User: The target is UPF0235 protein XD97_0140, from Bacteria.

Target sequence: MLYIKEEKDEVFFKVRVQPRASKNQLAGLYGDAVKLRLTAPPVDGKANEACRDYLARLLRVPRAQVEVVSGLTGRNKLIKVTGLGIEAVLKALEFKKIKV

Starting minibinder sequence: QPPIDNLNFSISQYIMVMRFQEALEKLVEAGKVKEAKAYVKEAIKAMSAEEKKVLKKYLKSFLEQNKGKKPEDEEERELKKLYKEALKLL

Here is the predicted structure of the unmutated complex.
Amino acid sequence: MLYIKEEKDEVFFKVRVQPRASKNQLAGLYGDAVKLRLTAPPVDGKANEACRDYLARLLRVPRAQVEVVSGLTGRNKLIKVTGLGIEAVLKALEFKKIKV
Amino acid sequence: QPPIDNLNFSISQYIMVMRFQEALEKLVEAGKVKEAKAYVKEAIKAMSAEEKKVLKKYLKSFLEQNKGKKPEDEEERELKKLYKEALKLL
């Protein structure tokens, strides 16, 4: 199940980055993270910026509203998004409402 | 039954878990399995009781979600073993 949490109008979720991919794309779940394939090399600054750029475009928000708040040097990254609620983020990540 | 967020961690608790995972993944990717095992022991020894409870809950959930799934590569296989060892200490 994806880790996703809203606090004070900010939405946090986990991404697992797979660098040096052939194209940028979402690739389903890896544990509690959404897997994100990126063409960027695994150099810390480039992967973080590519992740922010891709997610901002996917979420249709300014890049400044997407931050990598943890995992700056690792493949697991905690993302903070402002300006969207959980349902909008889940829809953009191609997840449906969890059936009960 | 409604869905239950069995983790329900604060952001700071989740970041602590992610730091533990990141340190292990870096050591395993470098082929430093002995150092990874030592890190597990030393990291857990340094954790508060609350941090141990959070990590225990996370690792149990992670292993349950991946129960019966074959690891995609040697890194995943080794990490799974390390998580099981960590649970023995928690």

Every structure and binding outcome discussed here is a computational prediction, not a measurement.

Binder E22, in helix 1, hydrogen-bonds to target T73 and the backbone of G74. Explain what E22->K does to binding.

Expert: It greatly impairs predicted binding, so E22 stays. The lysine still bonds to T73 but loses G74, and binder K26 loses its own bond to T73. A positive charge probably suits this loop poorly, since it carries target R75.

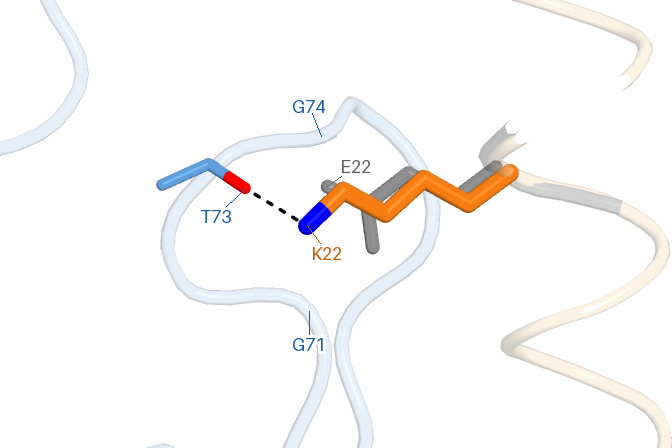
E22->K beside target G71, T73 and G74, with the old side chain gray, the new one orange and target residues blue. The close-ups each come from a single predicted structure, whose polar contacts are dashed; the text goes by what most predictions agree on, which may be fewer bonds.

User: Binder Y14 packs on target Y3, K14 and L78, and I15 on S70 and L78. Y14 and binder Y58 both hydrogen-bond to target K14 and D32. Where does a variant with Y14->W, I15->Y and Y58->E stand against the running best?

Expert: Far behind in the predictions, and it is dropped. The binder cannot be placed reliably, so its contacts are unknown. Crowding in helix 1 or an acid near target D32 could contribute, but no substitution can be singled out.

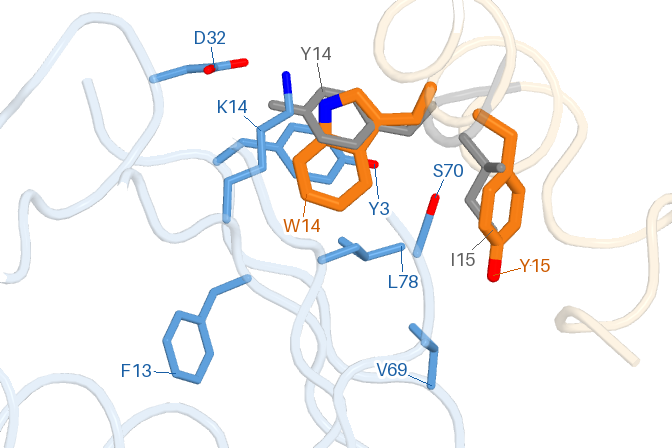
Y14->W and I15->Y among target Y3, K14, D32, S70 and L78.

User: Does Y14->Q alone, replacing that ring against target Y3, K14 and L78, impair binding?

Expert: No, it improves predicted binding and becomes the running best. Glutamine keeps the packing on target Y3 and K14 and the bond to D32, while giving up L78. Binder D5 gains a backbone bond with target L2. Tyrosine may simply fit awkwardly here, though the contacts don't establish why.

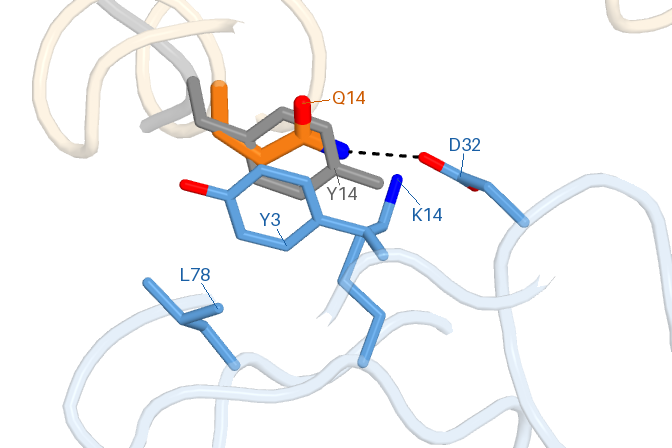
Y14->Q with target Y3, K14, D32 and L78.

User: Binder I11, in helix 1, rests against target Y3, K5 and F12. What does I11->Y do?

Expert: Nothing notable; predicted binding holds steady and I11 stays. The tyrosine lies against target L78 instead, so one patch of packing seems to replace another.

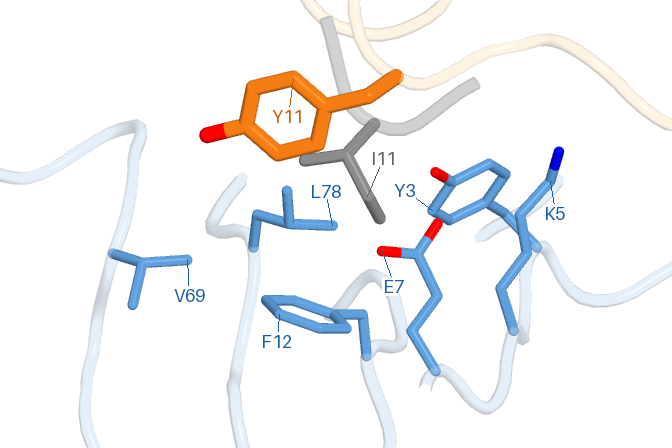
I11->Y near target Y3, K5, F12 and L78.

User: Binder Q14 packs on target Y3 and K14 and bonds to D32. I only have budget for improvements. Does Q14->M qualify?

Expert: It doesn't; computed binding is flat. Methionine keeps the packing without the bond to D32, which suggests that bond is dispensable.

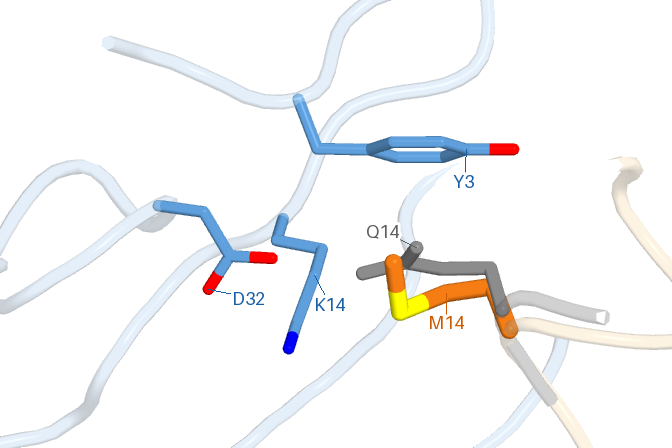
Q14->M with target Y3, K14 and D32.

User: Binder N66, in helix 3, only grazes target Y30 and G31. Is the binder worse after N66->R?

Expert: No, it is predicted to bind about the same, and N66 stays. Arginine packs on Y30, but binder F62 loses contact with target G31 and hydrogen bonds shift elsewhere, perhaps cancelling any benefit.

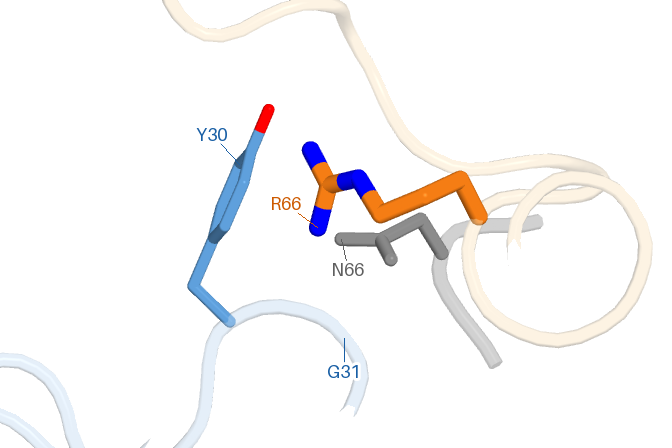
N66->R beside target Y30 and G31.

User: Binder Q21, in helix 1, lightly touches target K14 and N76. Explain the effect of Q21->S.

Expert: It impairs predicted binding and is set aside. Serine makes no lasting contact. Binder E25 loses its bond to target N76, and binder Q14 and Y58 lose theirs to D32. The longer glutamine may support this polar network.

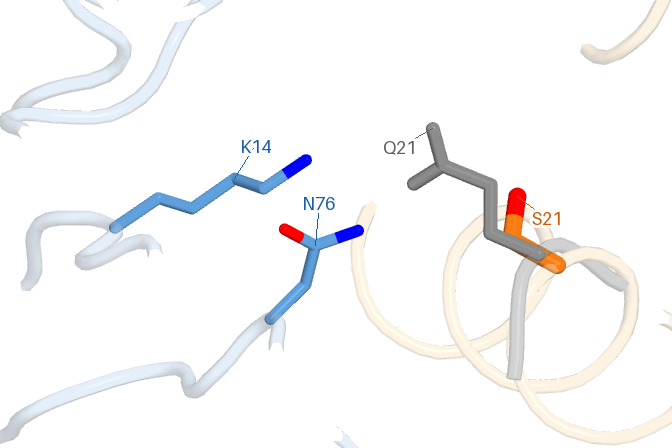
Q21->S near target K14 and N76.

User: Binder Q14 meets target Y3, K14 and D32, binder K26 bonds to T73, and binder D73 forms a salt bridge with R75. Where do Q14->F, K26->E and D73->E together stand?

Expert: Level with the running best in the predictions, so none is kept. F14 packs on target Y3, K14 and L78, E26 only brushes T73, and E73 keeps the bridge. A ring seems tolerable at position 14, hinting that tyrosine's drawback is its hydroxyl, though the other substitutions blur the comparison.

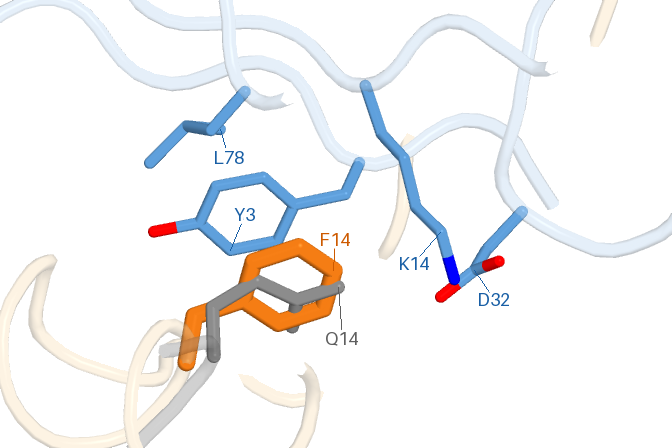
Q14->F with target Y3, K14, D32 and L78.

User: Binder P3, in the N-terminal loop, makes a backbone hydrogen bond with target L2. Does P3->K impair binding?

Expert: No, predicted binding is intact, though no better, so P3 stays. Lysine has only glancing contact with target M1, suggesting that the lost bond contributes little.

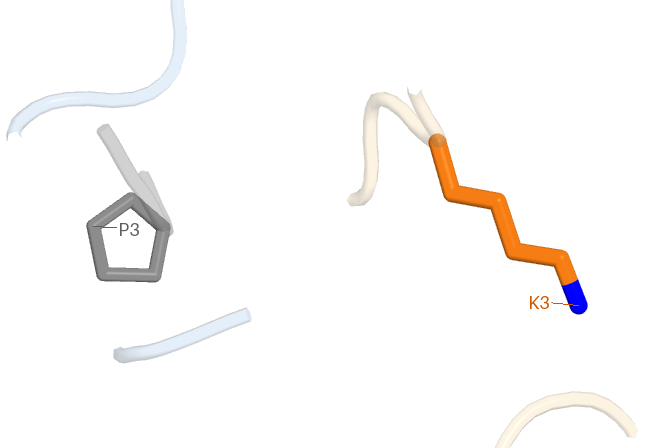
P3->K, with the old binder laid onto the new pose and no target residue close enough to draw.

User: Binder S10, just before helix 1, skims target Y3 and K5. What does S10->V do?

Expert: It weakens predicted binding, so serine stays. Valine only skims Y3, the binder shifts, and binder D5 loses its contacts with target L2 and Y3. Serine often caps the start of a helix, which valine cannot do, so the cost may lie in the binder's own shape.

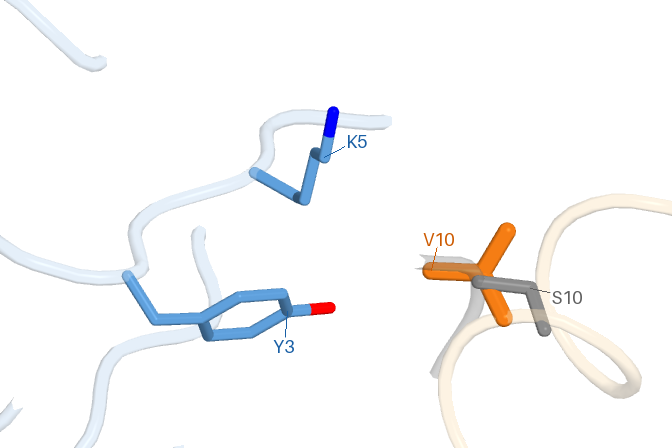
S10->V near target Y3 and K5.

User: Binder L79, in helix 4, just reaches target R16 and Y30. Does L79->E earn a place in my budget?

Expert: It does; predicted binding goes up, making this the running best. Glutamate forms a salt bridge with R16 and a hydrogen bond to Y30. The gain probably comes from giving these polar groups a partner that leucine cannot provide.

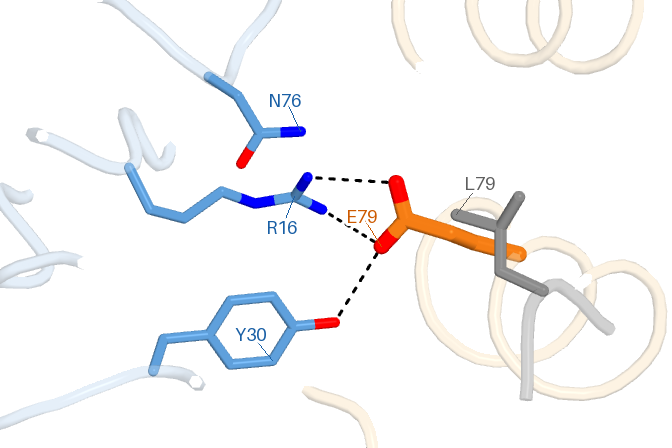
L79->E with target R16, Y30 and N76.

User: Binder I15 brushes target S70 and L78, M18 packs on K14, S70 and N76 through L78, and E75 pairs with target R75. Is the binder worse after I15->Q, M18->Y and E75->K?

Expert: Yes, it is predicted to bind far worse, and all are dropped. Q15 hardly reaches L78, Y18 keeps methionine's partners and adds bonds to the target backbone, and K75 loses the salt bridge. Charge repulsion at R75 or crowding at position 18 could outweigh the new bonds, but neither is isolated.

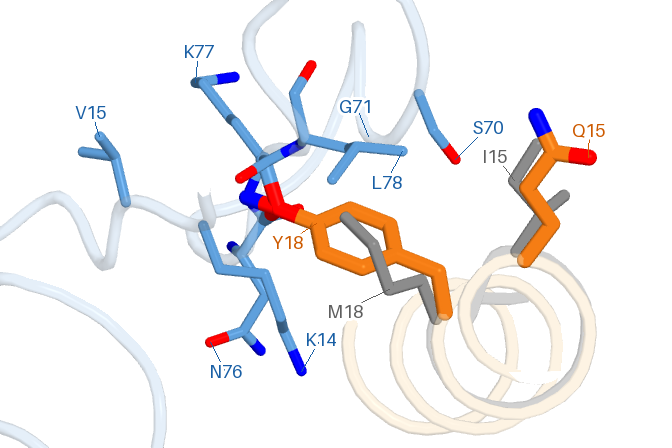
M18->Y and I15->Q against target K14, S70, N76, K77 and L78.

User: Binder I4 grazes target M1 and L2, N66 now packs on Y30, and K69 bonds to the backbone of L29. Explain what I4->P, N66->I and K69->I do together.

Expert: They enhance predicted binding and give a new running best. P4 packs on target M1, and both isoleucines on Y30. Binder N6 also gains a bond to target D32, and binder L7 reaches M1. Nonpolar cover for Y30 and a stiffer N-terminal loop are plausible reasons, but the credit belongs to the set.

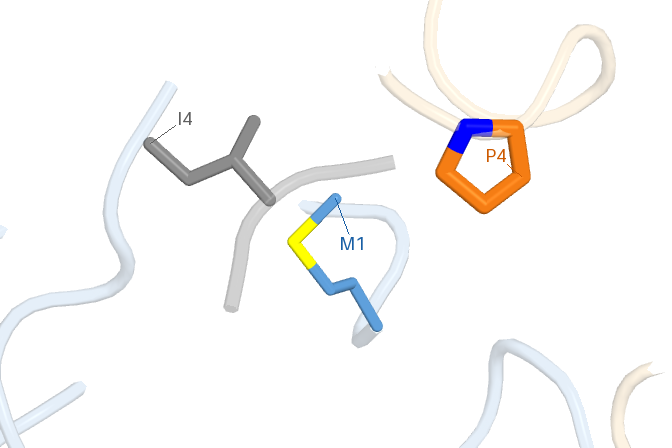
I4->P beside target M1, with the old binder laid onto the new pose.

User: Binder P2 has no stable contact with the target. Where does P2->N stand?

Expert: Level in the predictions, so P2 stays. Asparagine finds no partner either, as might be expected at a loose chain end.

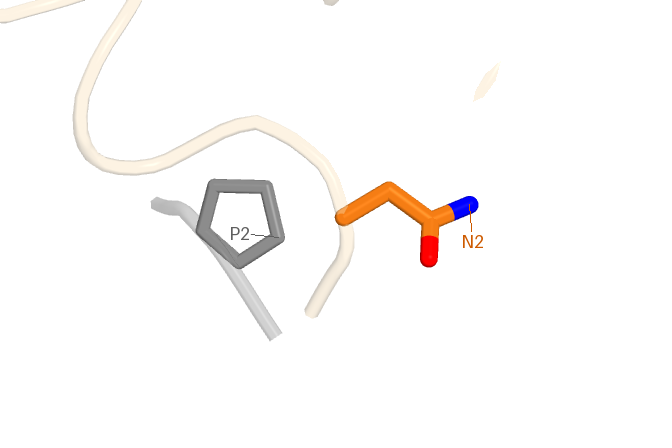
P2->N, with the old binder laid onto the new pose and no target residue near enough to draw.

User: Binder P3 grazes target M1, L7 packs on M1, L2 and Y3, and I15 on L78. Do P3->F, L7->D and I15->Y impair binding?

Expert: No, predicted binding is about unchanged, and none is kept. F3 reaches target L90 and Y15 spreads over V69, S70 and L78, while D7 only brushes K5. Gains and losses may balance. Tyrosine at 15 can evidently be accommodated in this setting.

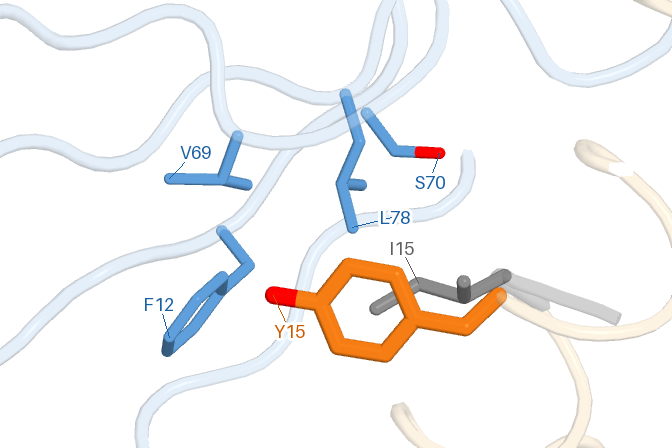
I15->Y with target F12, V69, S70 and L78.

User: Binder N6 bonds to target D32, I66 packs on Y30, and E75 pairs with R75. What do N6->R, I66->M and E75->Y do?

Expert: Nothing notable to predicted binding, so the running best stands. R6 moves to target M1, M66 stays on Y30, and Y75 packs on R16 and R75. Binder E25 picks up a salt bridge with R75, possibly compensating for the lost one.

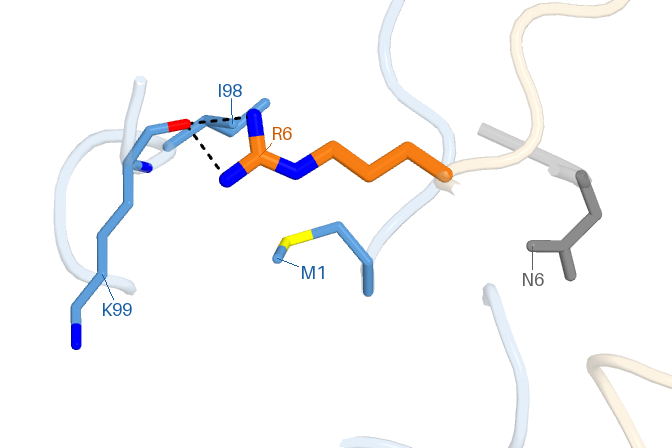
N6->R with target M1, I98 and K99, the old binder laid onto the new pose.

User: Binder P2 sits free, L7 packs on target M1, L2 and Y3, and I11 on Y3, K5 and F12. Are P2->N, L7->D and I11->L worth my budget?

Expert: They aren't; computed binding is flat. N2 and D7 make no lasting contact, while L11 packs on target Y3, E7 and F12. Leucine seems an adequate stand-in at 11, and L7's packing appears dispensable.

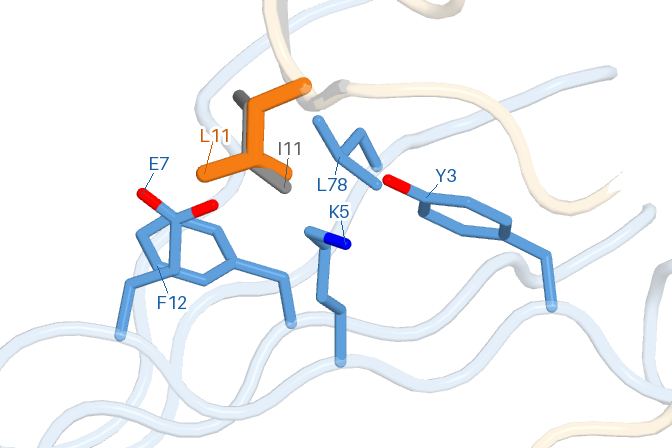
I11->L among target Y3, K5, E7, F12 and L78.

User: Which design is best overall, and what does this target want?

Expert: The best carries I4->P, Y14->Q, N66->I, K69->I and L79->E. It is predicted to bind far better than the start, with a confidently modelled interface.

Final sequence: QPPPDNLNFSISQQIMVMRFQEALEKLVEAGKVKEAKAYVKEAIKAMSAEEKKVLKKYLKSFLEQIKGIKPEDEEEREEKKLYKEALKLL

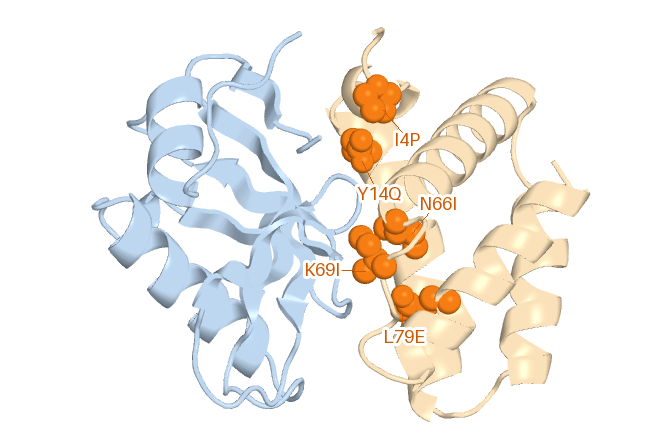
The final complex, with the target pale blue, the binder pale orange and side chains that differ from the start as orange spheres.

The predictions favor a helix 1 that lays nonpolar side chains across the target's strands: binder I11 on Y3 and F12, I15 on L78, and M18 between S70 and L78. Position 11 tolerates other bulky residues. At 14, glutamine does better than tyrosine, and methionine does about as well as glutamine. Binder Y58 bonds to target K14 and D32, though it is never varied alone.

They also favor nonpolar cover for target Y30 from binder F62, I66 and I69, and acids facing the basic patch: binder E79 at target R16, with E72, D73, E75 and E76 around R16, K35, R37 and R75. Binder E22 and E25 hold the target stretch from G71 to N76.

The changes to avoid, on these predictions, are lysine at binder position 22, shortening Q21 to serine and replacing S10 with valine. The two sets that combine a larger aromatic in helix 1 with a change of charge elsewhere also fare very poorly. Binder positions 2 and 3 appear to matter little.